# Antibody mutations against an archaeal winged helix-turn-helix regulator

The target is a winged helix-turn-helix transcriptional regulator from a Candidatus Aenigmatarchaeota archaeon.

Target sequence: MDWEKYGFVTVSKVRKNILISLNKRPRLPSELANGLKMDKSQVSRALKELEEMGLIECLAPKHRKGRVYGLTNNGRNIMLKLK

Starting antibody Fv, numbered sequentially along each chain: VH: QVQLQQSGAELVKPGASVKLSCKASGYDFTNIEIQWVKQRPGQGLEWIGEIWLSEGDANYNQKFKGKATLTVDTSSSTAYMQLSSLTSEDSAVYYCANWYASNYYWGQGTTLTVSS VL: DVVMTQTPLSLPVSLGDQASISCRSSQSLLGSKGLNYFHWYLQKPGQSPKLLIYKASYRASGVPDRFSGSGSGTDFTLKISRVEAEDLGVYFCSQAFNKADTFGGGTKLEIK

Structure prediction before any mutation:
Amino acid sequence: MDWEKYGFVTVSKVRKNILISLNKRPRLPSELANGLKMDKSQVSRALKELEEMGLIECLAPKHRKGRVYGLTNNGRNIMLKLK
Amino acid sequence: QVQLQQSGAELVKPGASVKLSCKASGYDFTNIEIQWVKQRPGQGLEWIGEIWLSEGDANYNQKFKGKATLTVDTSSSTAYMQLSSLTSEDSAVYYCANWYASNYYWGQGTTLTVSS
Amino acid sequence: DVVMTQTPLSLPVSLGDQASISCRSSQSLLGSKGLNYFHWYLQKPGQSPKLLIYKASYRASGVPDRFSGSGSGTDFTLKISRVEAEDLGVYFCSQAFNKADTFGGGTKLEIK
């Protein structure tokens, strides 16, 4: 278990809720902001942090409609440990 | 424990509306998305749409726009689905569901019978 | 819409047989790091569906190891190494990669 990444996720409801939503399906930052009732800058910052930790990634960087994010296998491993 | 508890069976006449409920419990946060799925007897599963318990936007399968309306009461962690202008084609079991952690939790289902 | 095509529609077996169910999607369900947004469910008679295999190959909690999932992209397979009576029911595949979930038509596993 990567305790650093697990702790990084679990201490923040923002990061945790984003990962849970991305476990269901890939999503746009705007979908996450609207669904989670969060400011777009909060979502953008959390997405950057999660991406830097290797837990999520952009699935379609060439899409003209924006950046869709999905879980990496490391993100799935963190989701396995949530209670 | 994570649970989705759905309202009881409904018997209604054609042309009426009905409102089904799904109460979420055992989650350690309120910002989750509740999925709704239709299953007619002997038929497959059809995704109706989703709604966040945080009163976010609902997303609908285009097939169900105008038929289903999703709402929530965040304070009671309850999601609702209203079905309007009921016909015999709406007779089905309706499930709510949610992906939490490493599992996909389903309610027990609500049977809707539309009978003249 | 992503079309999910299951085969066979009905799979009669004897207890102890190996069973195999196929599901094909009309477009790739693979994420960029090899994670497929594809799942298998079992619905036993009179019950709600239950998650069996998620992300193509991972067993959900409590699922016996006689169940295995494989495949990637567009072609997916569920295998049961030795069918038991409790495995009877209808199996559904699903995708959650696109905007709306879609499900396969189901495969009924039944005693011949």

All structures and binding outcomes here are predicted by computation rather than measured.

## 1. Heavy-chain S54→D/A101→L

Heavy-chain S54 hydrogen-bonds to the backbone of target G35, and the A101 backbone bonds to target N23. The candidate scores far below the starting design, which remains the reference. No reliable binding pose emerges, so contacts cannot show which mutation is responsible.

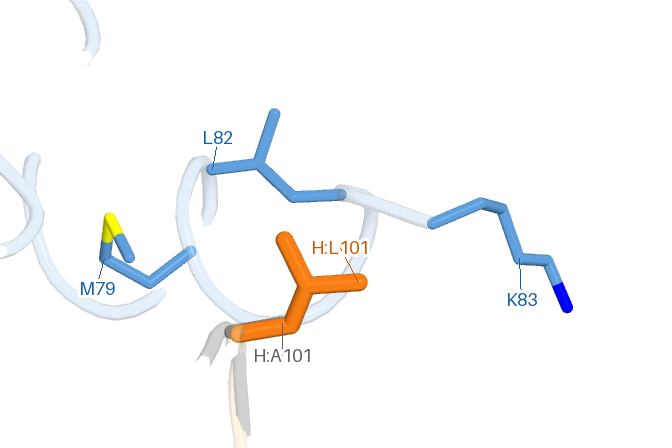
Heavy-chain A101→L overlaid on the reference pose, with the old side chain gray, the new one orange and target M79, L82 and K83 blue. Only one of the repeated predictions is pictured each time, with dashes for its possible hydrogen bonds; a bond that most other predictions lack is treated as absent in the text.

## 2. Heavy-chain D57→E / light-chain Y37→P

Heavy-chain D57 grazes target N34. Light-chain Y37, in CDR-L1, hydrogen-bonds to the target backbone at L22 and L71 and rests against K24, R25 and P26. The pair comes out far behind in the prediction. Its pose is uncertain, but proline lacks tyrosine's aromatic ring and hydroxyl and may also distort the loop.

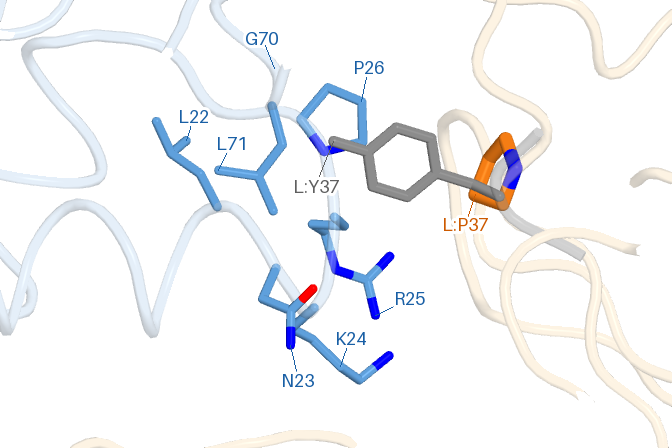
Light-chain Y37→P overlaid on the reference pose, near target L22 to P26 and L71.

## 3. Heavy-chain D28→W / light-chain Y54→L

Heavy-chain D28 makes marginal contact with target K16 and K83, while light-chain framework residue Y54 lies against target R76. This candidate is expected to be a much weaker binder. It cannot be placed confidently on the target, leaving the cause open.

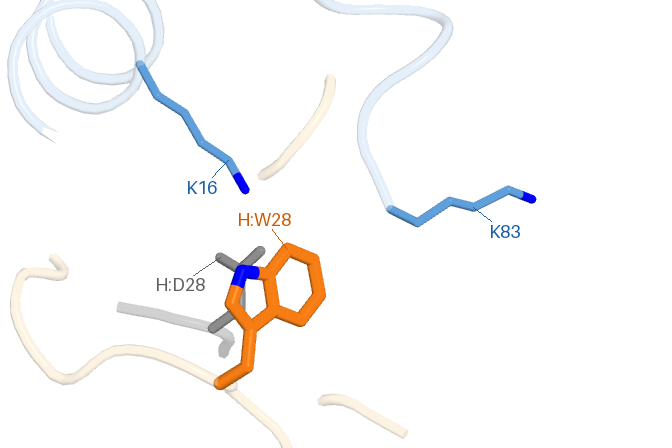
Heavy-chain D28→W overlaid on the reference pose, with target K16 and K83.

## 4. Heavy-chain N31→Q / light-chain D101→G

Heavy-chain N31 brushes target N17 and L36, and light-chain D101, in CDR-L3, forms salt bridges with target K24 and R25. The result scores far below the reference. Q31 packs against target N17, but G101 makes no stable contact, the pose shifts, and heavy-chain E50 loses its salt bridge to target R27. Removing the countercharge for two basic residues is the likely cost.

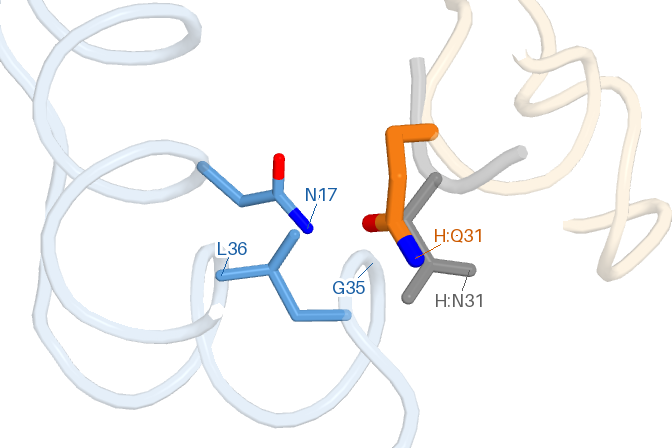
Heavy-chain N31→Q with target N17, G35 and L36.

## 5. Heavy-chain E55→D / light-chain A96→G

Heavy-chain E55 forms a salt bridge with target K37, and light-chain A96 lightly contacts target K24, R25 and P26. Shortening both side chains puts the candidate far behind in the prediction. There is no dependable pose to explain the loss.

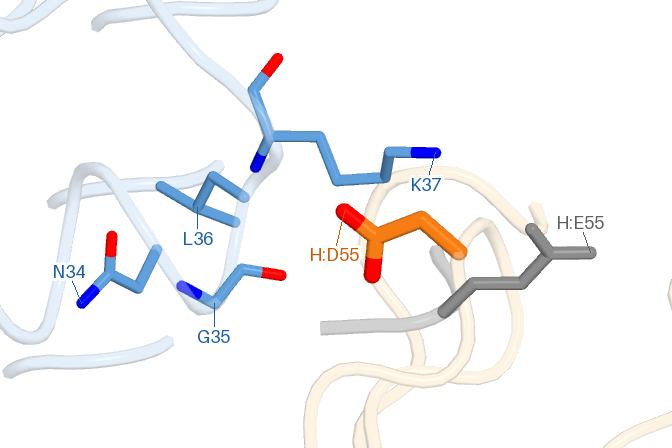
Heavy-chain E55→D overlaid on the reference pose, beside target N34 to K37.

## 6. Heavy-chain G56→R / light-chain F97→L

Heavy-chain G56 skims target N34, G35 and K37, while light-chain F97 packs against target P26. A much weaker binder is predicted. The pose is unresolved, though arginine could crowd CDR-H2 and leucine could fit the target proline less well than a flat ring.

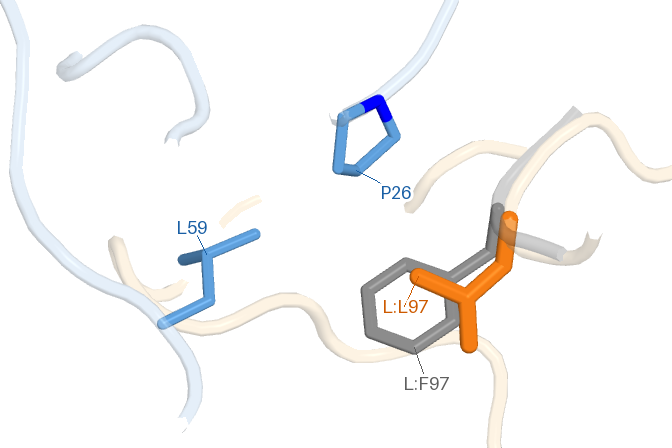
Light-chain F97→L overlaid on the reference pose, with target P26 and L59.

## 7. Light-chain S32→T/K33→L

Both CDR-L1 residues hydrogen-bond to target E57, K33 through its backbone. The candidate scores far below the reference. T32 only grazes target E57, C58 and L59, and L33 rests on target E57 and T72. Both hydrogen bonds are gone, and nonpolar packing probably compensates poorly beside a carboxylate.

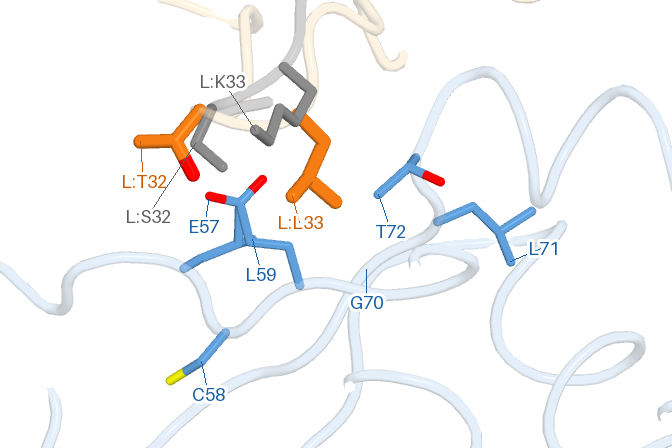
Light-chain S32→T/K33→L with target E57, C58, L59 and T72.

## 8. Light-chain K33→S/A96→Y

K33 packs against target E57 in addition to its backbone bond, and A96 sits at the edge of target K24 to P26. These mutations come out far behind in the prediction. No trustworthy pose results, so lost lysine packing and crowding by tyrosine are only possibilities.

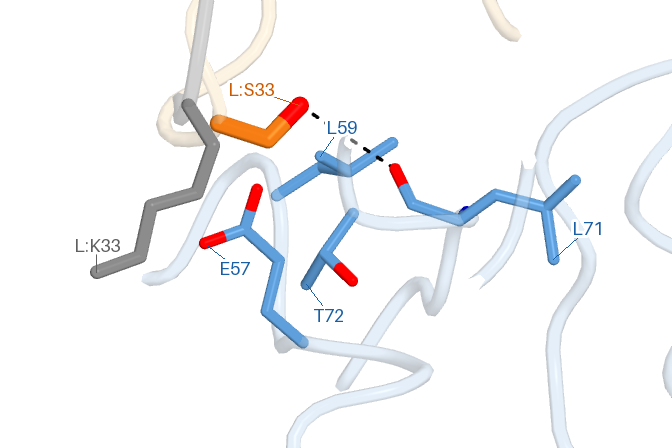
Light-chain K33→S with target E57, L59, L71 and T72.

## 9. Light-chain S32→N/K99→V

S32 hydrogen-bonds to target E57, and the backbone of K99, in CDR-L3, bonds to target R25. The candidate scores above the reference and replaces it, carrying both mutations forward.

N32 bonds to target E57 through its backbone, and V99 packs against target R25. Light-chain F97 and N98 gain contacts with target R64, although heavy-chain E55 loses its salt bridge. Removing a positive charge may help CDR-L3 settle on this basic surface, but neither mutation is tested alone.

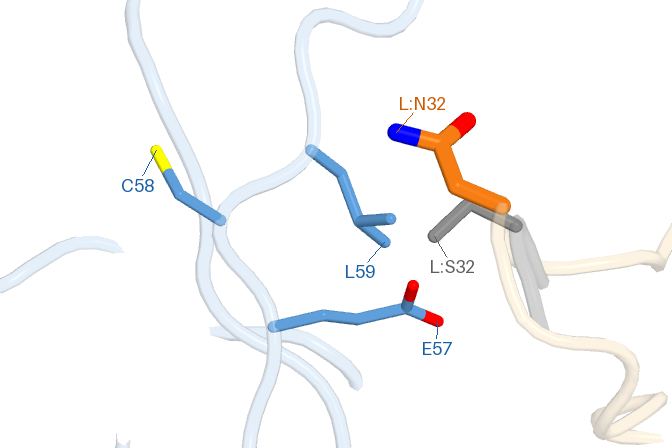
Light-chain S32→N with target E57, C58 and L59.

## 10. Heavy-chain N31→F / light-chain L35→N

Heavy-chain N31 now rests on target N17 and L36, and light-chain L35 on target L71, T72, N73 and R76. The prediction is about level with the reference, which is retained. F31 packs against target L36 and K37, and N35 bonds to the target L71 backbone. Hydrogen bonds lost elsewhere, to target N23 and N73, may offset these gains.

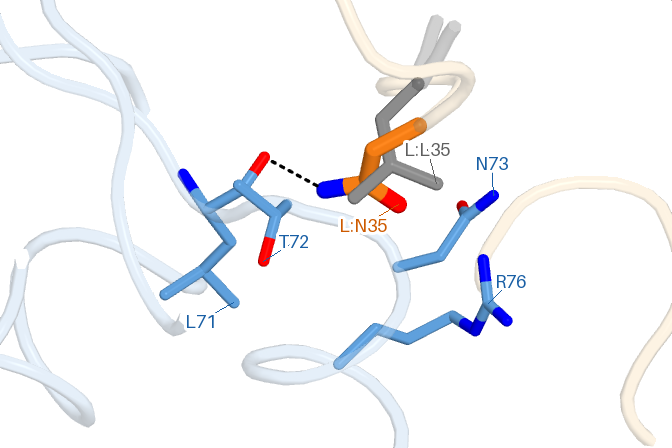
Light-chain L35→N with target L71, T72, N73 and R76.

## 11. Heavy-chain W52→Q / light-chain Y37→V

Heavy-chain W52, in CDR-H2, covers target R27, G35 and L36, while light-chain Y37 bridges the target backbone at L22 and L71. The candidate is expected to bind much more weakly. In a shifted pose, Q52 bonds to the target N17 backbone and V37 retains only target P26. Losing either aromatic side chain could unseat the antibody.

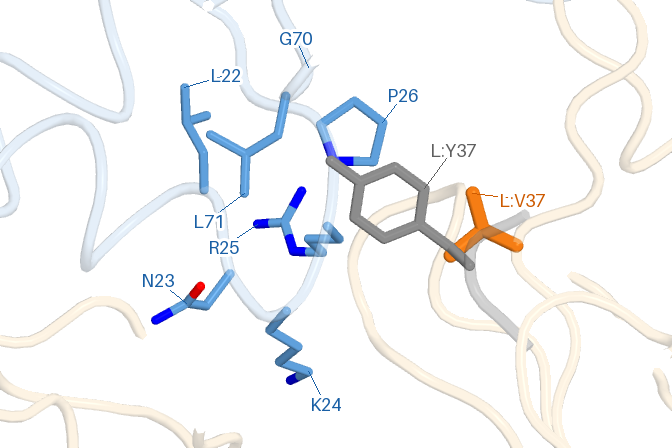
Light-chain Y37→V with target L22 to P26 and L71.

## 12. Light-chain Y58→E/D101→W

Y58, in CDR-L2, hydrogen-bonds to target N73 and lies against R76, while D101 pairs with target K24 and R25. This combination scores far below the reference. E58 gains a salt bridge to target R76, but W101 finds no lasting contact. As in candidate 4, losing the aspartate is a plausible cause.

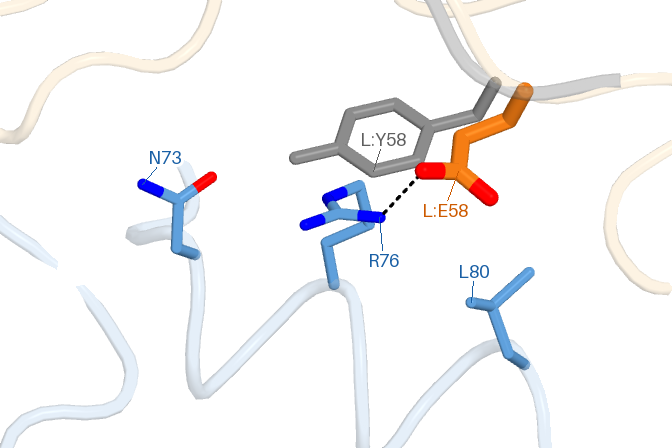
Light-chain Y58→E with target N73, R76 and L80.

## 13. Heavy-chain E55→S / light-chain N98→Q

Heavy-chain E55 rests against target K37, and light-chain N98 against target R64. The pair comes out ahead in the prediction, and both mutations enter the reference.

S55 still contacts target K37 and adds a hydrogen bond to the G35 backbone, while Q98 reaches both target H63 and R64. Light-chain F97 loses its bond to target R64. With the salt bridge already absent, a small hydroxyl group may be more useful than glutamate, and glutamine's extra length may also contribute.

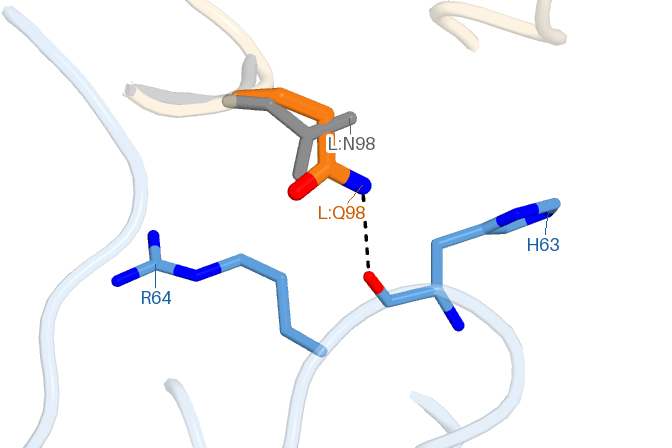
Light-chain N98→Q with target H63 and R64.

## 14. Heavy-chain W52→Y / light-chain G31→S

Heavy-chain W52 lies over target R27, G35 and L36, and light-chain G31 just reaches target E57 and L59. The candidate scores about the same as the reference and is not adopted. Y52 hydrogen-bonds to target S21 and R27 while still covering G35 and L36, and S31 bonds to target E57 and K62. Losses elsewhere, including the light-chain Y37 bond to target L22, may cancel the benefit.

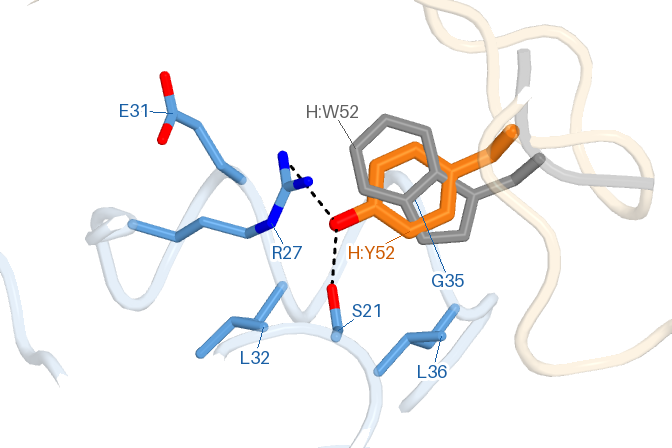
Heavy-chain W52→Y with target S21, R27, G35 and L36.

## 15. Light-chain S28→G/Y37→V

S28 has no consistent target contact, whereas Y37 bonds to target L22 and L71 and packs along K24 to P26. The candidate falls far behind in the prediction. G28 likewise makes no stable contact, and V37 merely brushes target K24 and P26. The missing tyrosine is the likeliest cause, although glycine could also loosen the loop.

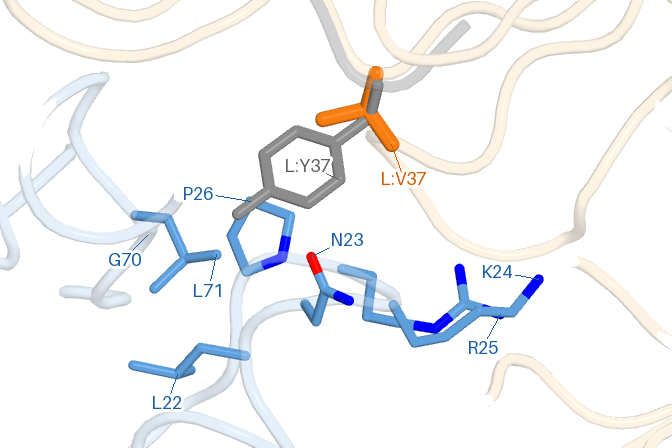
Light-chain Y37→V beside target L22 to P26, G70 and L71.

## 16. Heavy-chain F29→Y/A101→L

F29 has no stable target contact in this reference, and the backbone of A101, in CDR-H3, bonds to target N23. Predicted binding is essentially unchanged, so the reference stays. Y29 packs against target I20, while heavy-chain E33 loses contact with target S21. L101 preserves the backbone bond, which may explain its tolerance and points tentatively to heavy-chain S54→D as the problem in candidate 1.

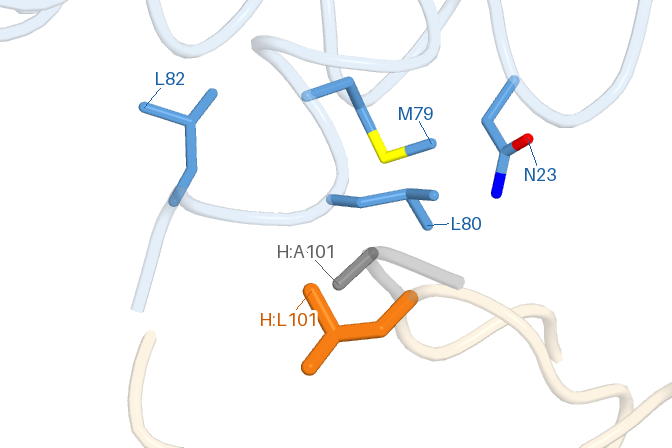
Heavy-chain A101→L with target N23, M79, L80 and L82.

## 17. Light-chain Y58→R/F97→I

Y58 contacts target N73 and R76, and F97 packs against target P26, L59 and H63. The candidate scores below the reference. R58 keeps the hydrogen bond to target N73 but brings a positive charge close to R76, while I97 only grazes target R25 and P26. Both repulsion and reduced packing may contribute.

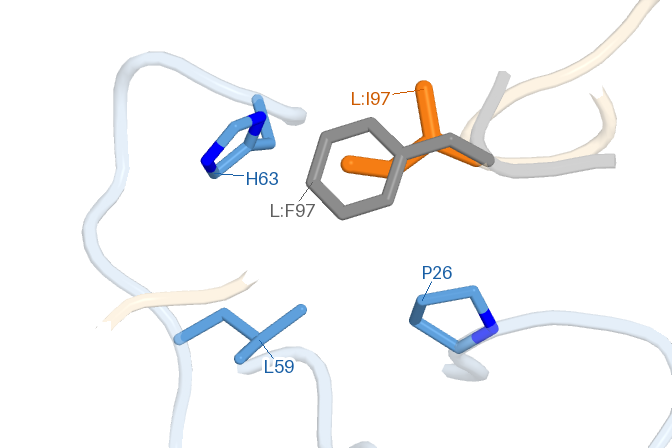
Light-chain F97→I with target P26, L59 and H63.

## Final design and target preferences

Candidate 13 is the best overall and is expected to be a much stronger binder than the starting design. It carries heavy-chain E55→S and light-chain S32→N/N98→Q/K99→V, and its interface is predicted with confidence.

Final sequence: VH: QVQLQQSGAELVKPGASVKLSCKASGYDFTNIEIQWVKQRPGQGLEWIGEIWLSSGDANYNQKFKGKATLTVDTSSSTAYMQLSSLTSEDSAVYYCANWYASNYYWGQGTTLTVSS VL: DVVMTQTPLSLPVSLGDQASISCRSSQSLLGNKGLNYFHWYLQKPGQSPKLLIYKASYRASGVPDRFSGSGSGTDFTLKISRVEAEDLGVYFCSQAFQVADTFGGGTKLEIK

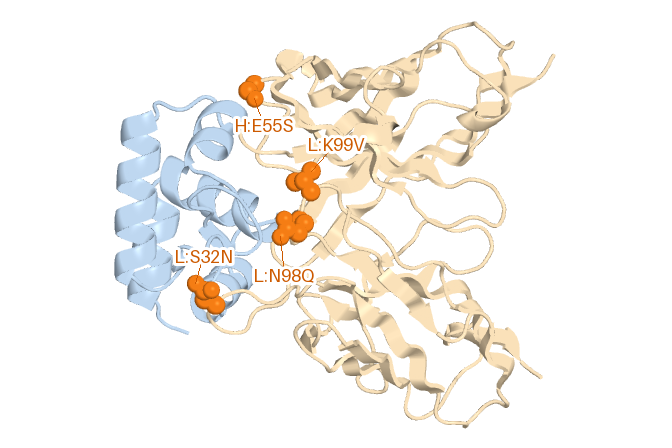
The final complex, with the target pale blue, the antibody pale orange and the mutated side chains as orange spheres.

The predictions favor acidic residues facing the target's basic stretch: light-chain D101 against target K24 and R25, heavy-chain E50 against target R25 and R27, and heavy-chain E33 against target R27. Around these charges they favor aromatic side chains, especially light-chain Y37, which combines packing with bonds to the target backbone. Light-chain F97, Y54 and Y58 add further packing, and heavy-chain position 52 appears to accept tryptophan or tyrosine.

At the edges, the preferred design has serines at heavy-chain 54 and 55 to bond with target G35, a CDR-L1 that retains hydrogen bonding to target E57, and uncharged light-chain Q98 and V99 beside target arginines.

Because mutations come in pairs, individual effects remain inferences. The predictions nevertheless argue against replacing light-chain Y37, D101 or K33, making light-chain F97 aliphatic, or adding positive charge beside target R76.